Substitutions in a minibinder against a Corynebacterium immunity protein

The target is the Immunity protein 35 domain-containing protein from Corynebacterium.

Target sequence: MIEGITDLRETVAAATGKRVTQFANSAYRFNNHWMIGPAENEPEGSPAYLVTPEGLCLKKTHQDSSEIDAFISHAVEITE

Starting binder, 94 residues: NNNNIKGKPALVIKYYFMGFVQKAKELFEKKYGKENVILIDSFVSEMNKIFREFKKGKIDLKELEKKLIELAKSVGVDTKEVKKYFDEFVKGVQ

Modelled complex:
């Protein structure tokens, strides 16, 4: 279970092989799911990730824009 | 008109815009061939540069469209198609 932003960033970094610093300092939480985007200095094409309560990291791209929009519209933004 | 500040989170607007970039890139690839990687990357880079000006509030949505259409025209990409894909982006973020 994801306990907060630090835990989330560590979880997606481990799952993707990316550095923790490649992820945003804020994320969106809804129904025990988390959505986190790339850090501001990452390439414009960098994916976002949806993290399930089980800890699965699902890659989201521009093809998922409406899904990202719907999730975030229900979510609470969690900042550091 | 500055949609990324007023209505939707920047993350959402970014992913809708990436959809536009992908479609415009495909138009460029169809015209010039996928093997022209340096040219394709330059075209994508210019579109993202213009979008960064929009994110910073230096240009509004109308100017964003104008600059993207001018870029497409300058490289011989079909501006009617680019306009169509830009309108899809606008519909998504509104």
């Amino acid at each position: 279970m994801i306990e907060g932003i630090t835990d989330l960033r560590e979880t997606v970094a481990a799952a993707t092989g990316k550095r923790v610093t490649q992820f945003a300092n804020s994320a969106y939480r809804f129904n025990n799911h988390w959505m986190i985007g790339p850090a501001e200095n990452e390439p414009e094409g960098s994916p976002a990730y949806l993290v399930t309560p089980e800890g699965l990291c699902l890659k989201k791209t521009h093809q998922d824009s409406s899904e990202i929009d719907a999730f975030i519209s229900h979510a609470v933004e969690i900042t550091e | 008109n500055n949609n990324n500040i007023k209505g939707k989170p920047a993350l959402v607007i970014k992913y809708y815009f990436m959809g536009f970039v992908q479609k415009a890139k495909e138009l460029f690839e169809k015209k010039y061939g996928k093997e022209n990687v340096i040219l394709i990357d330059s075209f994508v880079s210019e579109m993202n540069k213009i979008f960064r000006e929009f994110k910073k509030g230096k240009i509004d949505l109308k100017e964003l469209e104008k600059k993207l259409i001018e870029l497409a025209k300058s490289v011989g990409v079909d501006t009617k198609e680019v306009k169509k894909y830009f309108d899809e982006f606008v519909k998504g973020v509104q």

Every structure and outcome here is a computed prediction, and none was measured in a laboratory.

Round 1. Binder Gln22, in the first helix, packs against target His62, while Phe51, in the second, has no steady target contact. Suppose Q22P and F51I were present: would the model predict a poorer binder? Yes, far poorer, with no reliable placement on the target. Proline may disrupt the first helix, though F51I could also contribute. The starting design remains the parent, the design on which the next round builds.

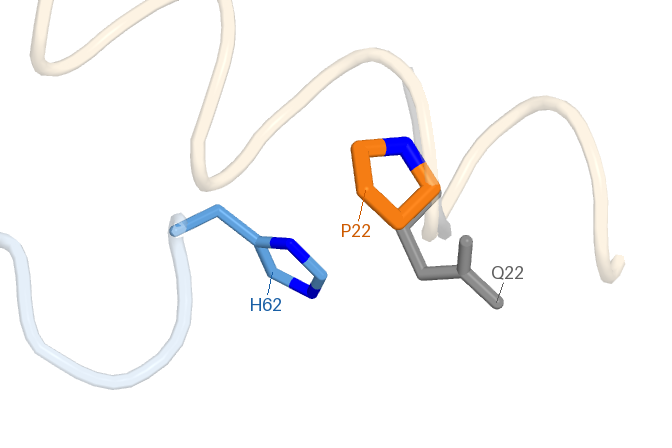
Q22P overlaid on the parent's pose beside target His62, with the old side chain gray, the new one orange and target residues blue. In every panel, a dashed line is a polar contact in that particular model; the text follows the consensus of the predictions, so the two can differ.

Round 2. Lys8, in a binder loop, forms a salt bridge with target Asp69. What is the call on K8L: keep, cut or indifferent? Cut; predicted binding worsens sharply, and the model cannot settle on a pose. Leucine has no charge to offer the aspartate, so the lost pairing is the likely cause.

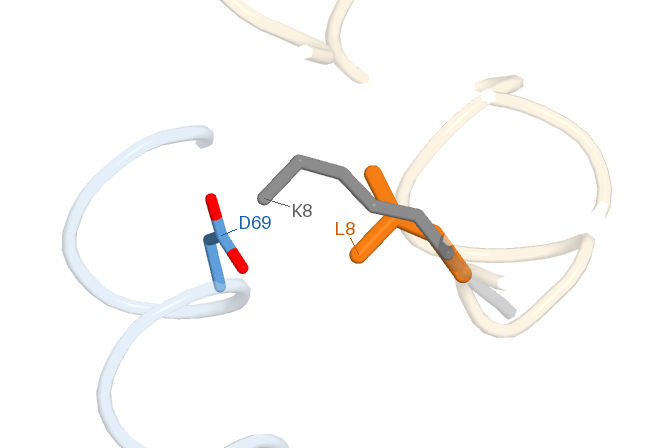
K8L overlaid on the parent's pose beside target Asp69.

Round 3. In the binder's first helix, Leu11 rests on target Tyr28 and Ile72, and Met18 on target Glu44, Gly45 and His62. Could L11V with M18N boost predicted binding? No, it likely reduces binding, and the pose becomes uncertain. Both new side chains are shorter and less suited to a helix, so either could be responsible.

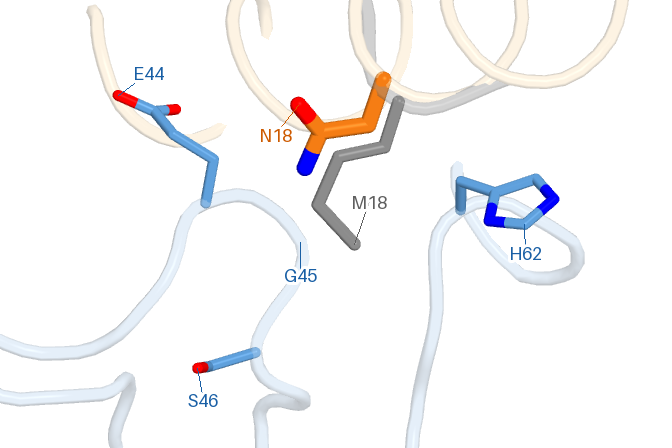
M18N with target Glu44, Gly45, Ser46 and His62.

Round 4. Binder Pro9, in a loop, touches target Ile72, and Met18 lies against target Glu44, Gly45 and His62. Is predicted binding enhanced by P9N with M18E? Yes, enhanced, and this variant becomes the parent. Asn9 hydrogen-bonds to target Tyr28 and packs against both it and Ile72. Glu18 hydrogen-bonds to the target's Gly45 backbone while still touching His62, and binder Val12 gains contact with target Ile68. The added hydrogen bonds plausibly help, but neither substitution can take sole credit.

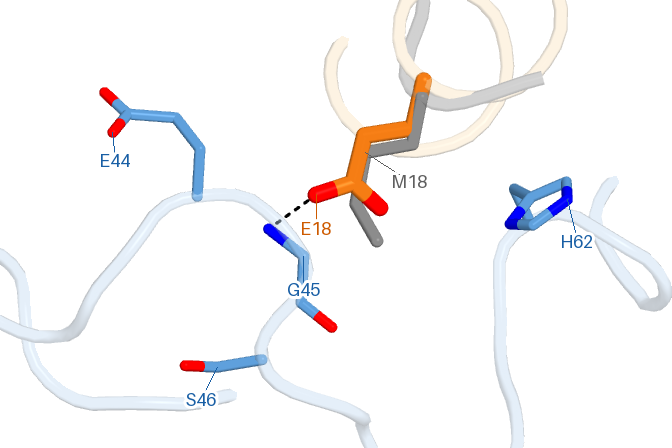
M18E with target Glu44, Gly45, Ser46 and His62.

Round 5. Binder Asn9 meets target Tyr28 and Ile72, and Val12 sits against Ile68, Asp69 and Ile72 on a target helix. Relative to the parent, is N9I with V12L predicted to bind more tightly or more loosely? Much more loosely, without a dependable pose. Isoleucine cannot make the hydrogen bond to Tyr28, and leucine may be too bulky where valine fits.

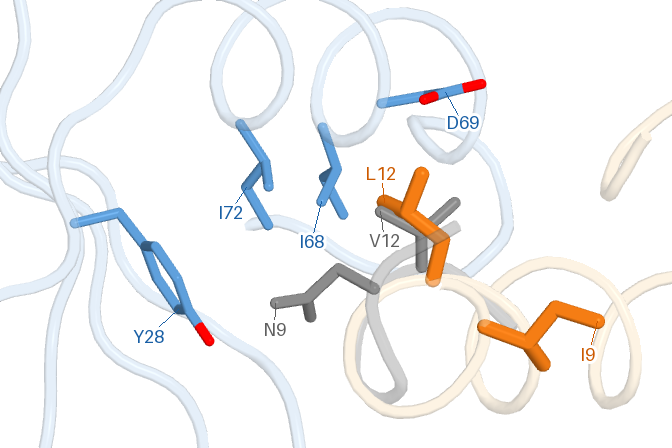
V12L and N9I overlaid on the parent's pose with target Tyr28, Ile68, Asp69 and Ile72.

Round 6. Binder Glu18 contacts target Gly45 and His62, and Arg52, in the second helix, forms a salt bridge with target Glu44. Suppose E18R and R52M were present: would predicted binding be poorer? Yes, much poorer, and no convincing complex emerges. Arginine cannot accept a backbone hydrogen bond as glutamate can, and methionine cannot form a salt bridge, but the two effects are not separated here.

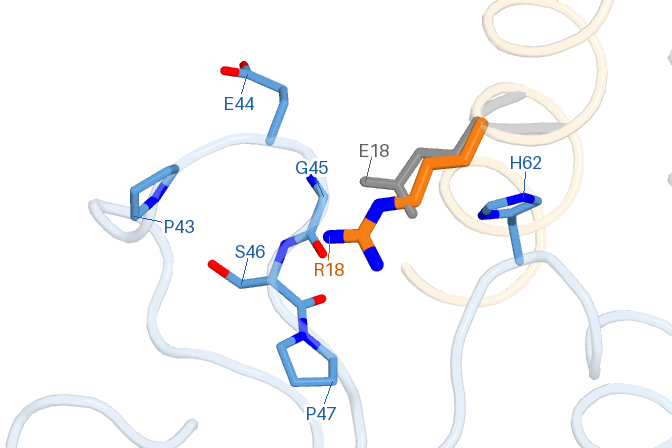
E18R overlaid on the parent's pose with target residues Pro43 to Pro47 and His62.

Round 7. Binder Asn9 hydrogen-bonds to target Tyr28. Tyr16, in the first helix, packs on target Ser65 and Asp69 and hydrogen-bonds to the latter. Keep, cut or indifferent for N9Q with Y16W? Cut; computed binding falls steeply, leaving the placement in doubt. Both side chains grow, which may push their polar groups out of position.

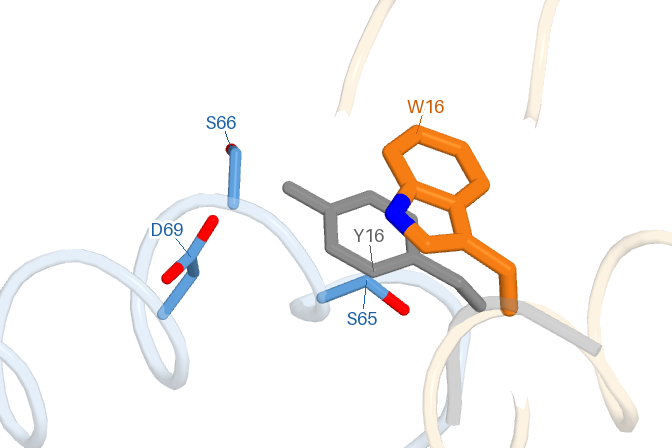
Y16W overlaid on the parent's pose with target Ser65, Ser66 and Asp69.

Round 8. Gly19, in the binder's first helix, only grazes target His62. Could G19L strengthen predicted binding? No, it likely weakens it. Leu19 does pack against His62, so the contacts alone do not explain the decline. Perhaps a small residue lets the helix sit closer.

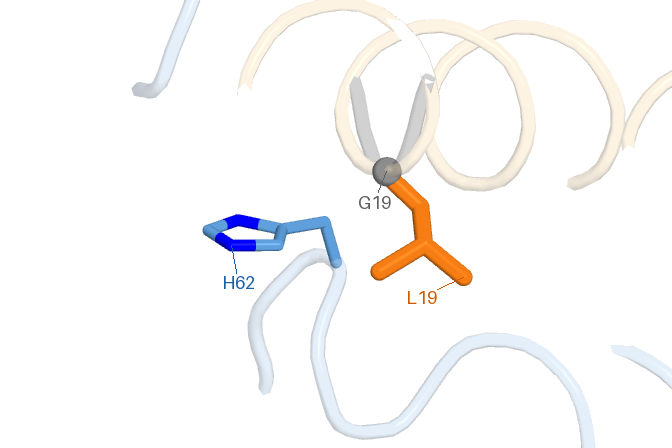
G19L beside target His62.

Round 9. Binder Glu18 hydrogen-bonds to the backbone of target Gly45 and packs against Gly45 and His62. Is modelled binding enhanced by E18D? No, diminished. Asp18 loses those contacts and sits near the like charge of target Glu44. One carbon shorter, it probably brings repulsion without reaching the backbone to compensate.

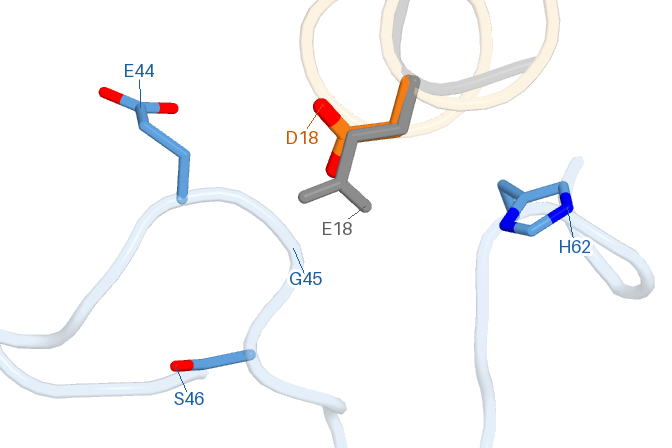
E18D with target Glu44, Gly45, Ser46 and His62.

Round 10. Binder Lys8 and Tyr16 both engage target Asp69, by a salt bridge and a hydrogen bond respectively. Is K8E with Y16R predicted to be tighter or looser than the parent? Looser. Arg16 forms its own salt bridge with Asp69, but Glu8 puts a negative charge nearby. Binder Leu11 trades target Gly37 and Ile72 for Met35, Val12 leaves target Ile68, and Lys14 meets target Pro38. The new bridge apparently cannot offset the repulsion and altered packing.

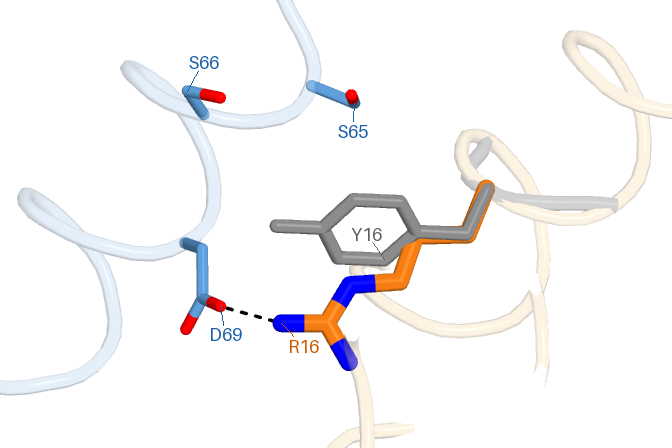
Y16R with target Ser65, Ser66 and Asp69.

Round 11. Binder Tyr16 hydrogen-bonds to target Asp69, and Glu18 to the target's Gly45 backbone. Suppose Y16M and E18L were present: would the binder be poorer in the model? Yes, poorer. Met16 touches only target Ser65 and Leu18 only Gly45. Binder Tyr15 also loses its packing on target Pro47 and its backbone hydrogen bond to Ser65, and Leu11 leaves target Gly37. Nonpolar contact seems an inadequate replacement for the hydrogen bonds.

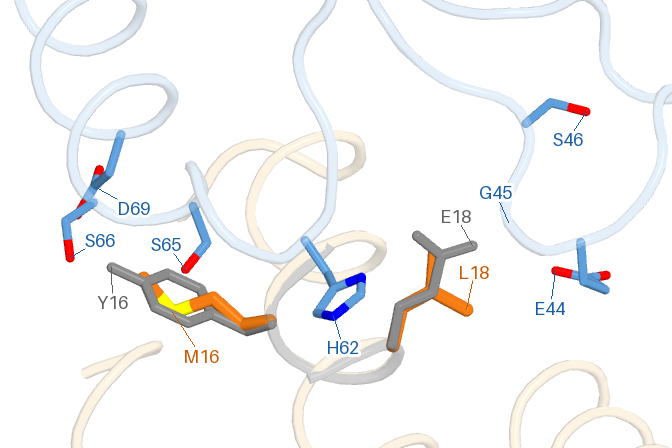
E18L and Y16M with target Glu44, Gly45, Ser46, His62, Ser65, Ser66 and Asp69.

Round 12. Binder Lys8 pairs with target Asp69, and Glu18 reaches target Gly45 and His62. What is the call on K8I with E18A? Cut; predicted binding drops heavily, with no trustworthy pose. Neither side chain can make its predecessor's polar contact. As round 2 suggests, losing the lysine could be enough by itself.

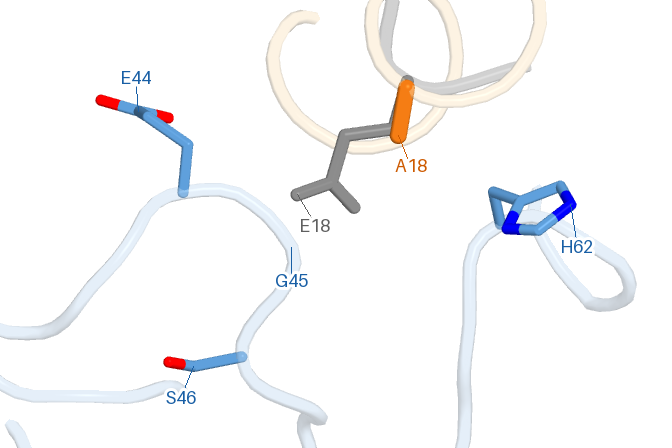
E18A with target Glu44, Gly45, Ser46 and His62.

Round 13. The parent still has binder Lys8 bridging to target Asp69 and Glu18 bonded to target Gly45. Could K8E with E18D raise predicted affinity? No, it likely lowers it greatly, and the binder has no assured placement. E18D alone costs less in round 9, so K8E appears to add harm, probably by turning attraction to Asp69 into repulsion.

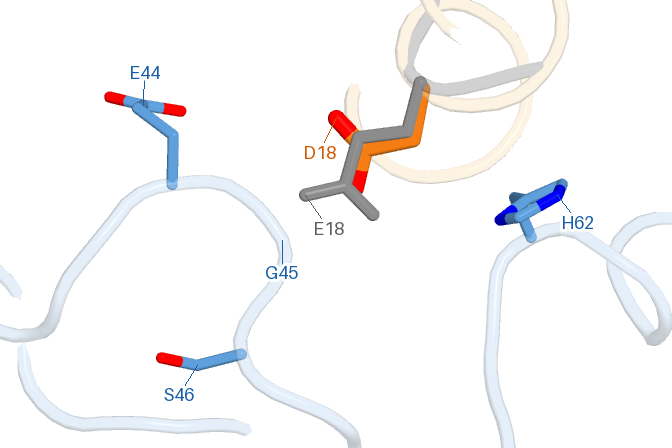
E18D with target Glu44, Gly45, Ser46 and His62.

Round 14. Binder Leu11 packs against target Gly37 and Ile72, and Gln22 against target His62. Is computed binding enhanced by L11D with Q22F? No, greatly diminished, and the pose is unresolved. Placing a charge against a nonpolar patch is probably costly, although the bulky phenylalanine may share the blame.

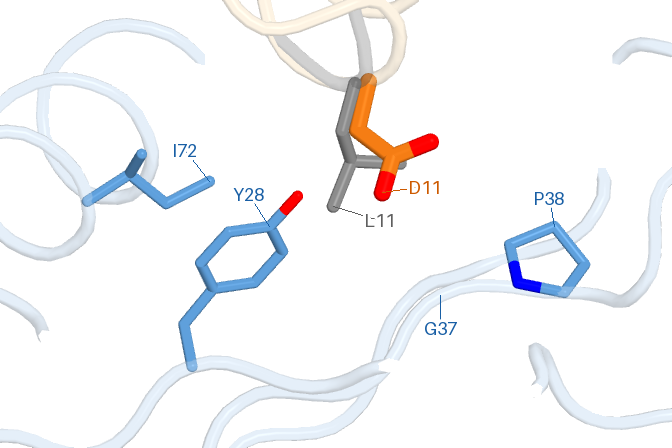
L11D overlaid on the parent's pose with target Tyr28, Gly37, Pro38 and Ile72.

Round 15. Ala10, in the binder's first helix, makes no consistent contact with the target. Is A10K predicted to bind more tightly or more loosely than the parent? More tightly, so it is carried forward. Lys10 makes no steady contact either, leaving the gain unexplained by the interface. Long-range attraction to this acidic target is one possibility.

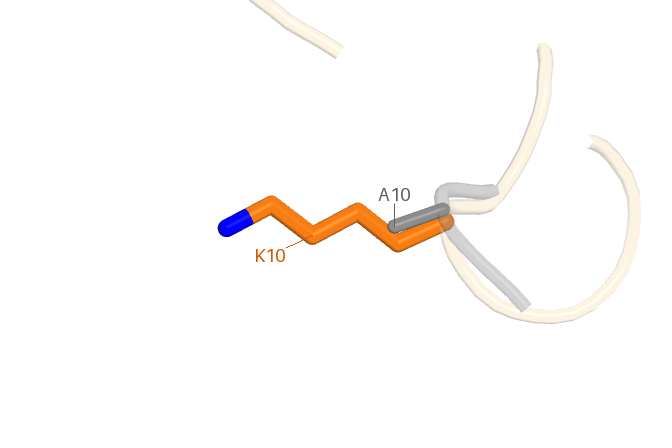
A10K, with no target residue close enough to be drawn.

Round 16. Binder Tyr16 lies against target Ser65 and Asp69, hydrogen-bonding to the aspartate. Suppose Y16H were present: would predicted binding be poorer? Yes, poorer. His16 preserves those contacts, but binder Lys8 loses its salt bridge to Asp69, and Leu11 moves from target Gly37 and Ile72 to Met35. The smaller ring may satisfy its partners only by shifting the binder.

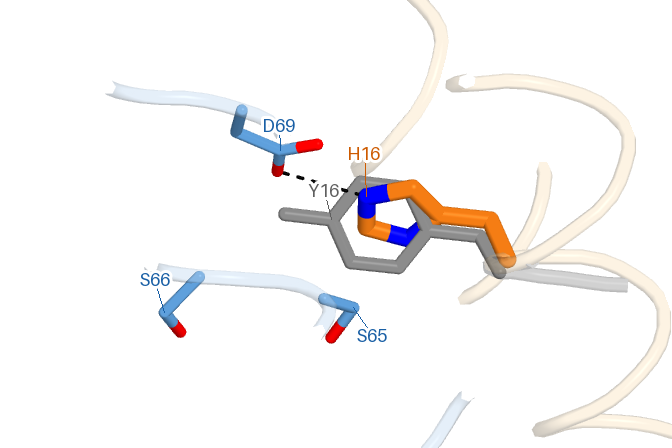
Y16H with target Ser65, Ser66 and Asp69.

Round 17. Gly7, in a binder loop, has no steady target contact, while Arg52 forms a salt bridge with target Glu44. Keep, cut or indifferent for G7L with R52K? Keep; predicted binding improves, and both substitutions enter the parent. Neither new residue holds a target contact. Binder Leu11 exchanges target Ile72 for Met35, and Lys14 loses a hydrogen bond to the target's Ser46 backbone. These changes do not account for the gain, but the bridge to Glu44 appears dispensable here.

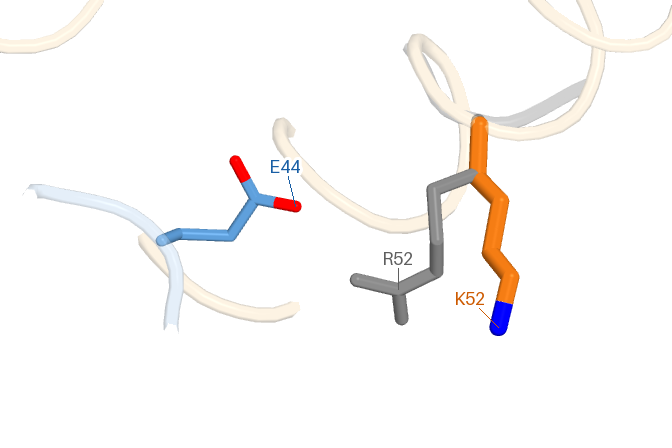
R52K with target Glu44.

Round 18. In the binder's second helix, Asp41 has no regular target partner and Asn48 packs against target Glu44. Could D41E with N48F boost predicted binding? No, it likely stays level, and the parent is retained. Glu41 finds no partner, and Phe48 packs on Glu44 as asparagine does, suggesting that this contact tolerates quite different side chains.

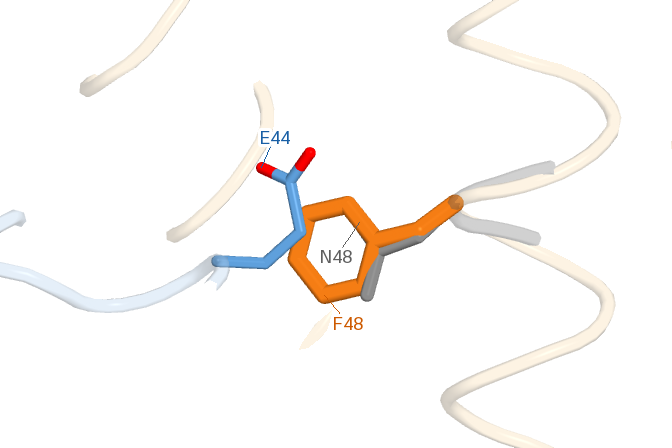
N48F with target Glu44.

Round 19. Asn1, at the binder's amino terminus, has no lasting contact with the target. Is predicted binding enhanced by N1S? No, essentially unaltered, so the parent stands. Ser1 also makes no steady contact, which probably explains the flat result.

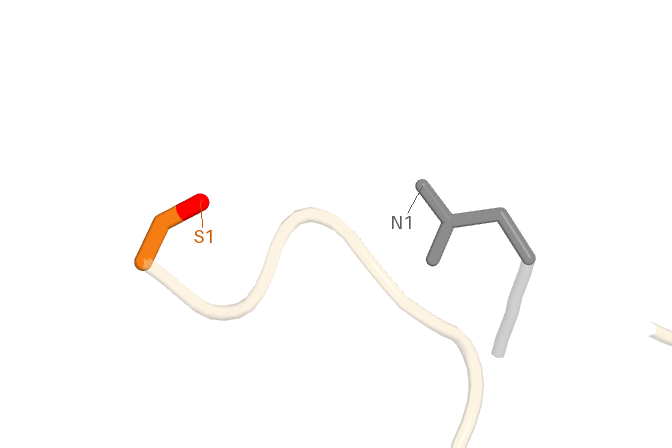
N1S with the old binder overlaid on the new pose and no target residue close enough to be drawn.

The best design overall is the parent from round 17, carrying G7L, P9N, A10K, M18E and R52K. It is predicted to bind far better than the starting design, with a confidently modelled interface.

Final binder: NNNNIKLKNKLVIKYYFEGFVQKAKELFEKKYGKENVILIDSFVSEMNKIFKEFKKGKIDLKELEKKLIELAKSVGVDTKEVKKYFDEFVKGVQ

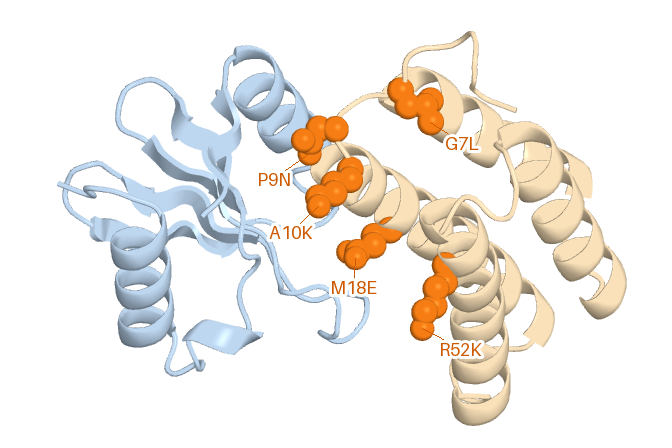
The final complex, with the target pale blue, the binder pale orange and side chains that differ from the start as orange spheres.

The predictions favor an interface carried by the binder's first helix and the loop before it. Binder Tyr15, never substituted, sits at its center. It hydrogen-bonds to the target's Ser46 and Ala48 backbone and, through its own backbone, to Ser65, while packing against Pro47, Ala48, Thr61, His62 and Ile68.

Target Asp69 appears to want a positive lysine at binder position 8 and a hydrogen-bonding tyrosine at 16. Around target Tyr28, Met35 and Ile72, the favored binder residues are a short polar Asn9 and nonpolar Leu11 and Val12, though these were only tested in paired substitutions. At binder position 18, glutamate seems long enough to reach the target's Gly45 backbone and His62, despite lying near the like-charged Glu44. Binder Gln22 also rests on His62. Lys10 and the Leu7 and Lys52 pair are favored without direct contacts to explain why.

The predictions argue against a nonpolar or acidic residue at binder position 8, a shorter acid at 18, histidine at 16 and leucine at 19. With less certainty, they also discourage a negative charge at 11 and proline at 22.